# An antibody interface on a RidA family protein

The target was a RidA family protein from Epibacterium ulvae. The site was a face of beta strands and adjoining loops, mixing hydrophobic, aromatic and charged side chains. The binder was an antibody Fv, numbered here sequentially along each chain. All structures and binding effects were computed and would need confirming by experiment.

Target sequence: MKISRQQIVAYVSVRFSGGSSGEQTEAVLQIMKQALEGAGSSMEKVVKVTIYVTDAAHFGPVNEVYERYLSALYPVRSLIAVDAWPLPFDVEIDCIAEV

Starting design: VH: DVQLQESGPSLVKPSQTLSLTCSVTGDSITRQLWSWIRKFPGNRLEYMGYVFSEEIAYYNPSLKSRISITRDTSKNQYYLDLNSVTTEDTATYYCANDDLDYWGQGTLVTVSA VL: DIVLTQSPATLSVTPGNSVSLSCRASQSVSFKLHWYQQKSHESPRLLIKYTSERESGIPSRFRGRGRGTRFRLSINSVETEDFGMYFCQQSLGFHKTFGGGTKLEIK

Predicted starting complex, target first:
Amino acid sequence: MKISRQQIVAYVSVRFSGGSSGEQTEAVLQIMKQALEGAGSSMEKVVKVTIYVTDAAHFGPVNEVYERYLSALYPVRSLIAVDAWPLPFDVEIDCIAEV
Amino acid sequence: DVQLQESGPSLVKPSQTLSLTCSVTGDSITRQLWSWIRKFPGNRLEYMGYVFSEEIAYYNPSLKSRISITRDTSKNQYYLDLNSVTTEDTATYYCANDDLDYWGQGTLVTVSA
Amino acid sequence: DIVLTQSPATLSVTPGNSVSLSCRASQSVSFKLHWYQQKSHESPRLLIKYTSERESGIPSRFRGRGRGTRFRLSINSVETEDFGMYFCQQSLGFHKTFGGGTKLEIK
């Protein structure tokens, strides 16, 4: 008889309007951190991050902020530029974390 | 370029476990989440789940009690086990990467007495 | 589960004419809706990702649009190589789901 356990995982999606793309990224990551902690998780338990930006010009500023929060933890990461849309934000971050 | 290839039996008897292997080349299996999808007769696609590590996987709720998706980083392979199969599990099974932009060729598995 | 409903189930078209395929979601999927083509005896092929972005190598006659719960795939001036199945797929959250498909066939 095999007995296996599946850990509960959390999916979090955050965006924030206003400011530069770097400032948006800072706000999004702080909100994500709080949401994860509220769900019984933490930034250290993040296994995948997907970052959406409205323009590839945001990759640099976004990445500089991201590296302060997550690069030493090495989650799987996708960084995706999506065609311009009429939205009041330039950055959205989705993550999957274990609980 | 990532390449994926399914392997395993093409015929499984009811009540047995369906076991498939996906061999991944062109990228390390540790760099993405890896998926299993199946296509039933009649062209319906069903996302079955994905694996990230030995301890972290997501399963379609309709399969949760019967499915296991695991990986072996030393072989750069990941696996599907589907327990207690019935003829309703007859389908073409695909492995795919996280974003579903790279797919294996698919393998038809028939469940028949 | 987020249900994706594709219409029509079958679309017959003469090559050279244009078509539009519909995908409706039971709840908003934001911009996270993707389109696949599957020809007989082939694996699904990603055409359009994130509503409107063509995958590399996909001809410009394929265009996606929509938002939230309503999405369309347009094929301008259908070519004979375009016949086959078309599926929409959503990637909001953990659970990815597919639409039931639209078969594009020669009239």

## The CDR-L2 and CDR-H2 loops

Light-chain E53N yielded a binder predicted to be tighter than the starting design. Glu53 had packed against the target's Val82 and Asp83 and hydrogen-bonded to the Asp83 backbone, placing two negative charges close together. Neutral Asn53 kept that bond and added one to the target's Ala81 backbone, while heavy-chain Lys64 gained contact with the target's Gln6. Relief of charge repulsion probably helped, and the edit was carried forward.

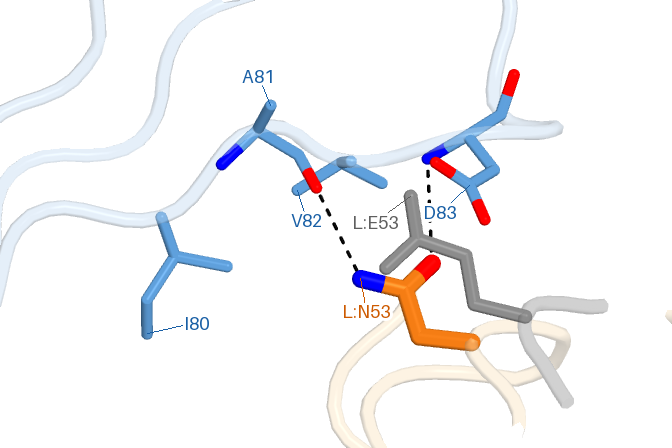
Light-chain E53N beside target Ala81, Val82 and Asp83, with the old side chain gray, the new one orange and target residues blue. Dashes in these pictures mark polar contacts in a single prediction; the text counts only contacts that most of the models share.

Predicted engagement of the target strengthened with heavy-chain Y59L + light-chain S52G. Tyr59 had lain against the target's Gln6 and made a backbone hydrogen bond to it, whereas Leu59 only grazed it. Light-chain Gly52 gave up the serine's bond to the target's Ala84 backbone. These losses did not explain the gain, and neither edit was tested alone. Both entered the best design so far.

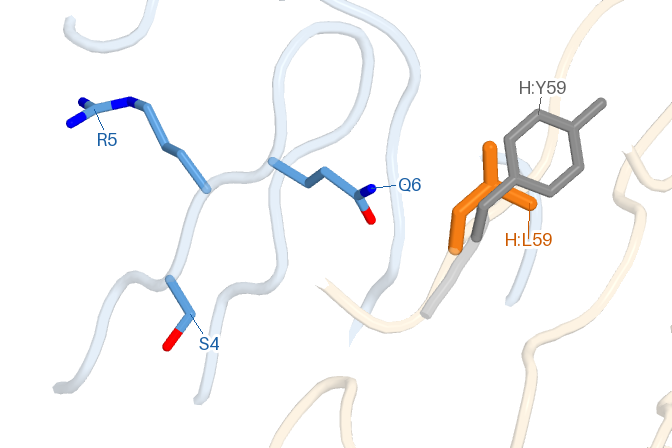
Heavy-chain Y59L near target Ser4, Arg5 and Gln6.

The light-chain N53Y mutant lost predicted affinity. Tyrosine made neither of the asparagine's backbone bonds and only brushed the target's Asp83, and light-chain Thr51 left the target's Ala84. New contacts with the target's Phe89 and Pro86 did not compensate. A short amide apparently suited this exposed backbone better than a ring, so Asn53 stayed.

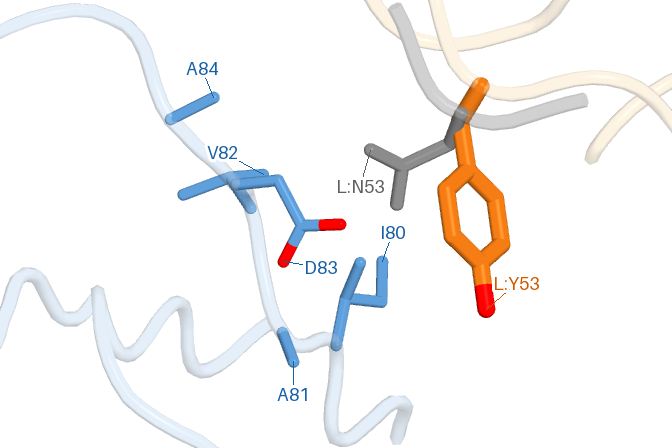
Light-chain N53Y beside target Ala81, Asp83 and Ala84.

## CDR-L1 and the surface around target Tyr52

Introducing light-chain F31L sharply lowered predicted affinity. Phe31 had rested against the target's Tyr52, Val82 and Glu92, while leucine reached only Trp85. Light-chain Thr51 and Asn53 also lost packing. Hydrophobicity alone seemed insufficient where a broad, flat ring had spanned the patch, and Phe31 was retained.

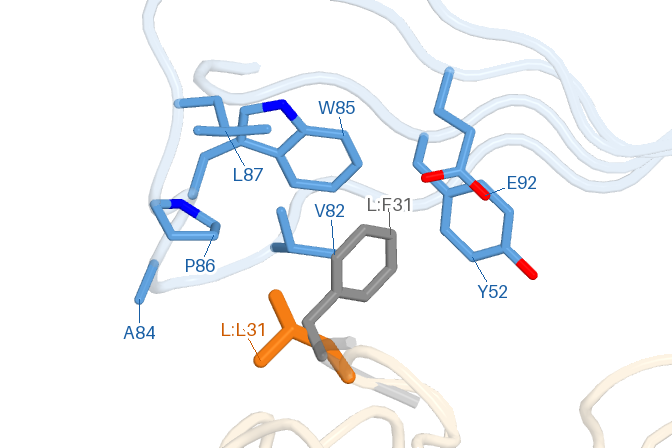
Light-chain F31L among target Tyr52, Val82, Trp85 and Glu92.

For heavy-chain L33W + I56S with light-chain K32T + L92W, the computed binding outlook was strongly negative. No reliable bound arrangement emerged. Previously, heavy-chain Leu33 had touched the target's Lys48, and heavy-chain Ile56 its Ile8 and Glu98; light-chain Leu92 had lacked a steady partner. Light-chain Lys32 had formed salt bridges with the target's Glu92 and Asp94, hydrogen-bonded to Tyr11 and packed on Tyr52. Removing its charge was a plausible cause, though not an isolated one. The set was discarded.

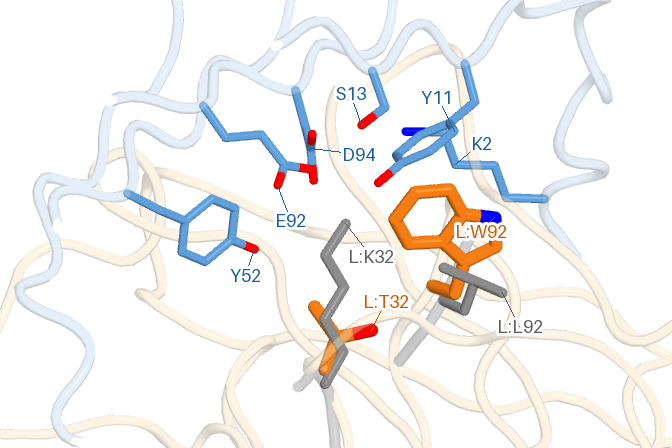
Light-chain K32T + L92W with target Tyr11, Tyr52, Glu92 and Asp94.

According to the prediction, heavy-chain R31K + light-chain K32F bound far worse than the best design so far. This mutant also could not be placed with confidence. The heavy-chain edit conserved the charge of a residue that merely skimmed the target's Val76. Suspicion therefore fell on light-chain Phe32, which could not pair with the target's two carboxylates as lysine had. Neither edit was kept.

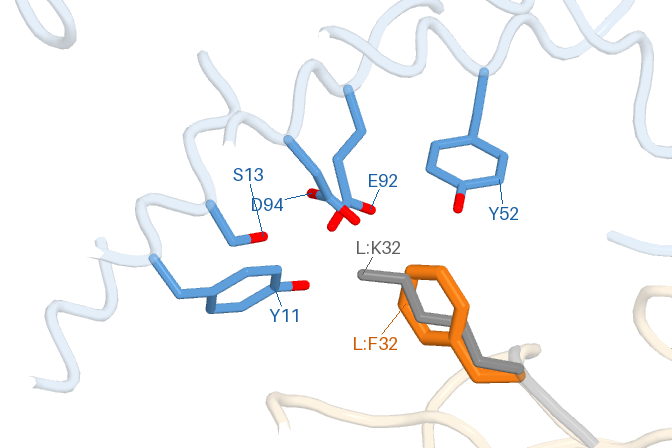
Light-chain K32F near target Tyr11, Tyr52, Glu92 and Asp94.

## The CDR-H3 and CDR-L3 loops and their neighbors

Heavy-chain D99E yielded a binder predicted to match the best design so far. Both acids formed a salt bridge with the target's Lys48, whose flexible side chain presumably accommodated the extra length. Asp99 remained.

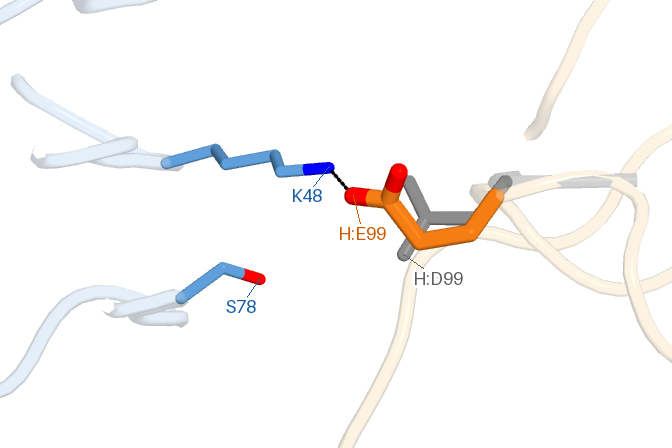
Heavy-chain D99E near target Lys48 and Ser78.

Modelled engagement waned with light-chain G93R. Arginine packed against the target's Tyr11, which glycine had scarcely reached, and light-chain Leu92 gained a backbone hydrogen bond to it. The added contacts left the decline unexplained, though the loop may have needed glycine's flexibility. Gly93 stayed.

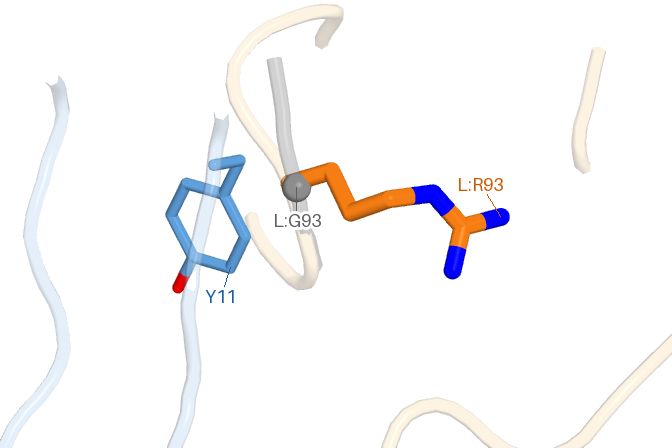
Light-chain G93R beside target Tyr11.

The mutant with heavy-chain R31F + L59T + D99L and light-chain F31D lost much of its predicted affinity. Its position on the target was uncertain. Heavy-chain Arg31 and Leu59 had made only glancing contacts, but D99L removed a partner of the target's Lys48, and F31D swapped a well-packed ring for an acid near the target's Glu92. Either could have been costly, and all four were dropped.

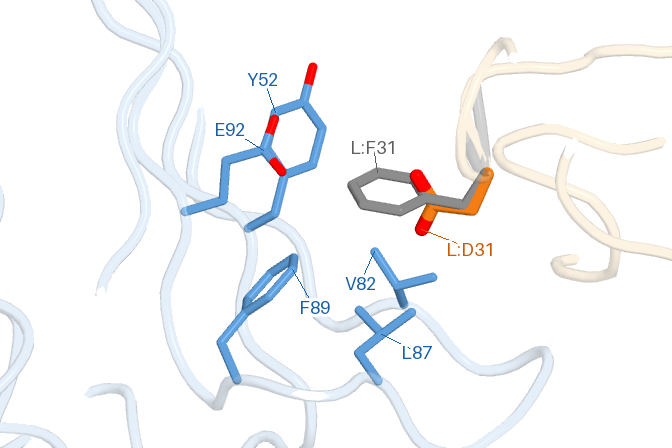
Light-chain F31D, laid onto the earlier design's pose, near target Tyr52, Val82 and Glu92.

Introducing heavy-chain L59Y + D98R with light-chain N53Y + F94R greatly lowered predicted affinity. No dependable pose was found. D98R turned an acidic partner of the target's Lys48 into a like charge, and F94R put a charge where a ring had covered the target's Val9, Ala10 and Tyr11. N53Y had already fared worse alone, while L59Y restored the starting residue. The effects could not be separated, and none of the edits was kept.

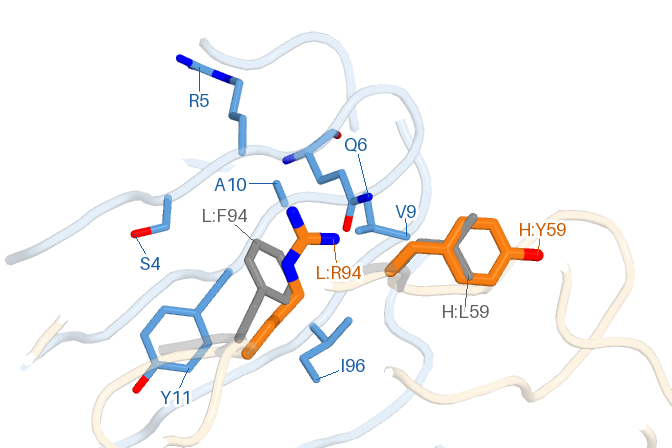
Light-chain F94R and heavy-chain L59Y, laid onto the earlier design's pose, near target Gln6, Val9, Tyr11 and Ile96.

## The edges and center of the strand face

For heavy-chain L59P, the computed binding outlook was neutral. Proline lost the leucine's faint contact with the target's Gln6, suggesting that this contact had contributed little. Leu59 was left in place.

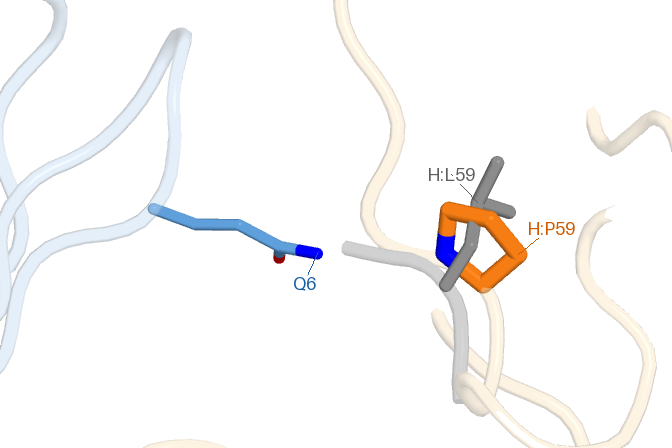
Heavy-chain L59P beside target Gln6.

According to the prediction, light-chain T51I + G52S + N53Y + F94I bound worse than the best design so far. Ile51 still touched the target's Ala84 and Ser52 hydrogen-bonded to its Asp83, but Tyr53 again forfeited the backbone bonds. Ile94 shifted from the target's Val9, Ala10 and Tyr11 to Ile96, and heavy-chain Phe52 lost the target's Val9. N53Y might have accounted for the decline, and the set was rejected.

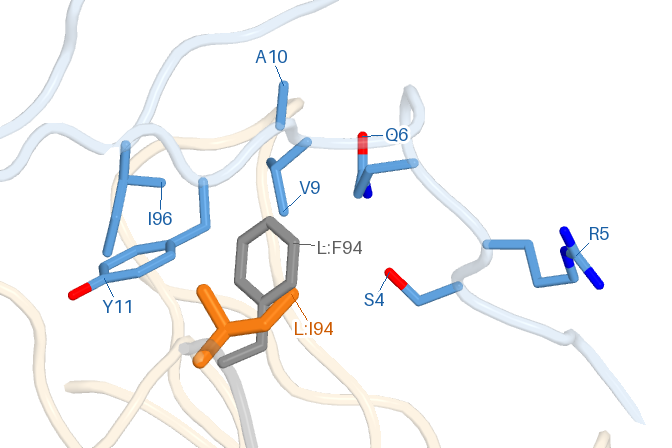
Light-chain F94I near target Val9, Tyr11 and Ile96.

Heavy-chain Y58F with light-chain F31Y + N53Y + F94I yielded a much looser binder in the prediction. Light-chain Tyr31 preserved the ring's packing and added a hydrogen bond to the target's Glu92, while Ile94 touched the target's Val9 and Tyr11. However, heavy-chain Phe58 lost the target's Gln6, light-chain Tyr53 had no steady contact, and light-chain Thr51 left the target's Ala84. The losses at both edges may have added up, but no edit could be singled out and none was adopted.

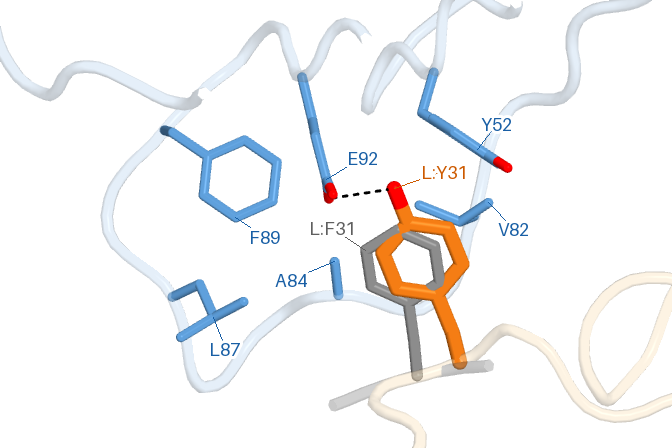
Light-chain F31Y among target Tyr52, Val82 and Glu92.

Predicted engagement fell steeply with light-chain Y50D. The tyrosine had packed against the target's Tyr52 and Ile80, whereas aspartate hardly reached them. A small, charged group was probably a poor cover for this largely nonpolar surface, and new contacts with the target's Arg15, Pro86 and Phe89 did not offset the loss. Light-chain Tyr50 stayed.

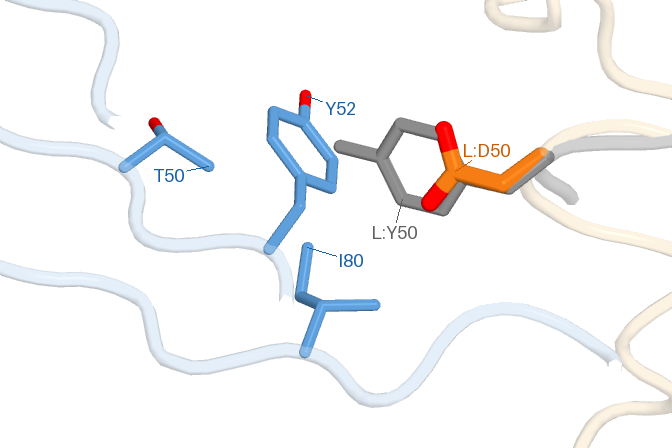
Light-chain Y50D near target Thr50, Tyr52 and Ile80.

The heavy-chain D98P mutant lost predicted affinity. Both Asp98 and neighboring Asp99 lost their salt bridges to the target's Lys48, and heavy-chain Phe52 lost the target's Val9. Proline probably reshaped the loop as well as removing a charge, so Asp98 was retained.

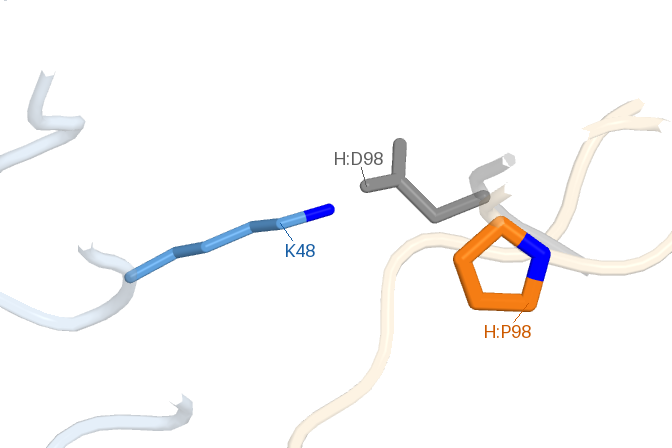
Heavy-chain D98P beside target Lys48.

Introducing heavy-chain I56L + L59G with light-chain L92N + F94I raised predicted affinity. Heavy-chain Leu56 kept contact with the target's Glu98 and exchanged Ile8 for Val9 and Val47, while Gly59 made a backbone hydrogen bond to the target's Gln7. Light-chain Ile94 settled against the target's Val9 and Ile96. Light-chain Asn92, like the leucine, had no steady partner, and light-chain Lys32 lost its bond to the target's Tyr11. Closer aliphatic packing may have helped, but no edit earned individual credit, and F94I had also appeared in poorer mutants. All four were carried forward.

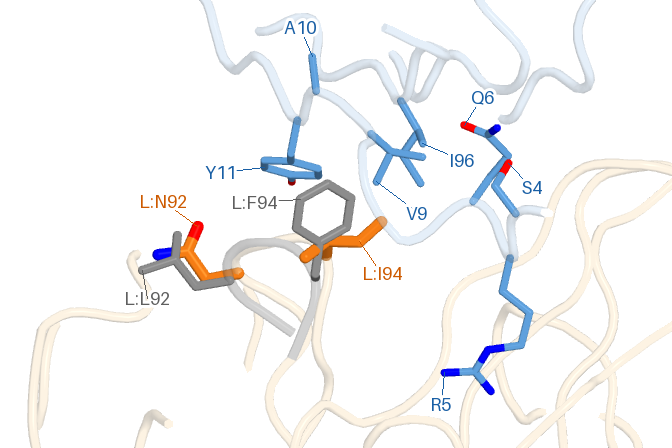
Light-chain F94I + L92N near target Val9, Tyr11 and Ile96.

## What the target wants from a binder

That last mutant was the best design overall, with a confidently modelled interface and far better predicted binding than the start. It carried heavy-chain I56L + Y59G and light-chain S52G + E53N + L92N + F94I.

Final design: VH: DVQLQESGPSLVKPSQTLSLTCSVTGDSITRQLWSWIRKFPGNRLEYMGYVFSEELAYGNPSLKSRISITRDTSKNQYYLDLNSVTTEDTATYYCANDDLDYWGQGTLVTVSA VL: DIVLTQSPATLSVTPGNSVSLSCRASQSVSFKLHWYQQKSHESPRLLIKYTGNRESGIPSRFRGRGRGTRFRLSINSVETEDFGMYFCQQSNGIHKTFGGGTKLEIK

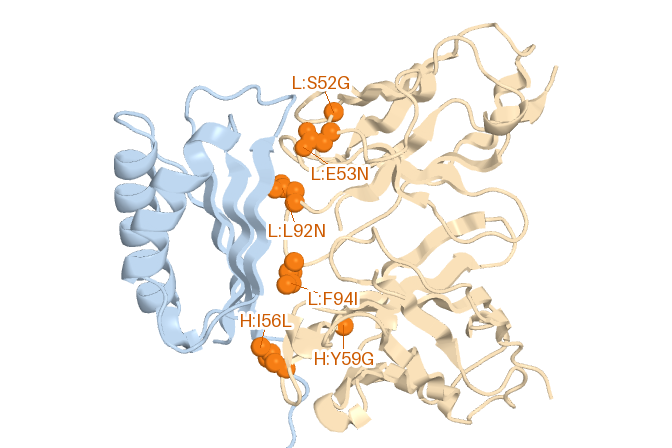
The whole final complex, with the target pale blue, the binder pale orange and side chains that differ from the start as orange spheres.

The predictions favored aromatic rings at light-chain positions 31 and 50, covering the target's Tyr52, Ile80 and Val82, and a short, neutral amide at light-chain 53 for the target's Ala81 and Asp83 backbone. They also favored complementary charges: acids at heavy-chain 98 and 99 for the target's Lys48 and, on evidence from combined edits only, lysine at light-chain 32 for its Glu92 and Asp94. Hydrophobic residues at heavy-chain 52 and 56 and light-chain 94 covered the target's Val9, Val47 and Ile96, while heavy-chain 59 tolerated varied side chains.

The predictions argued against trading either light-chain ring for the smaller residues tried, placing an acid or tyrosine at light-chain 53, putting arginine in place of light-chain Gly93, or breaking the salt bridges.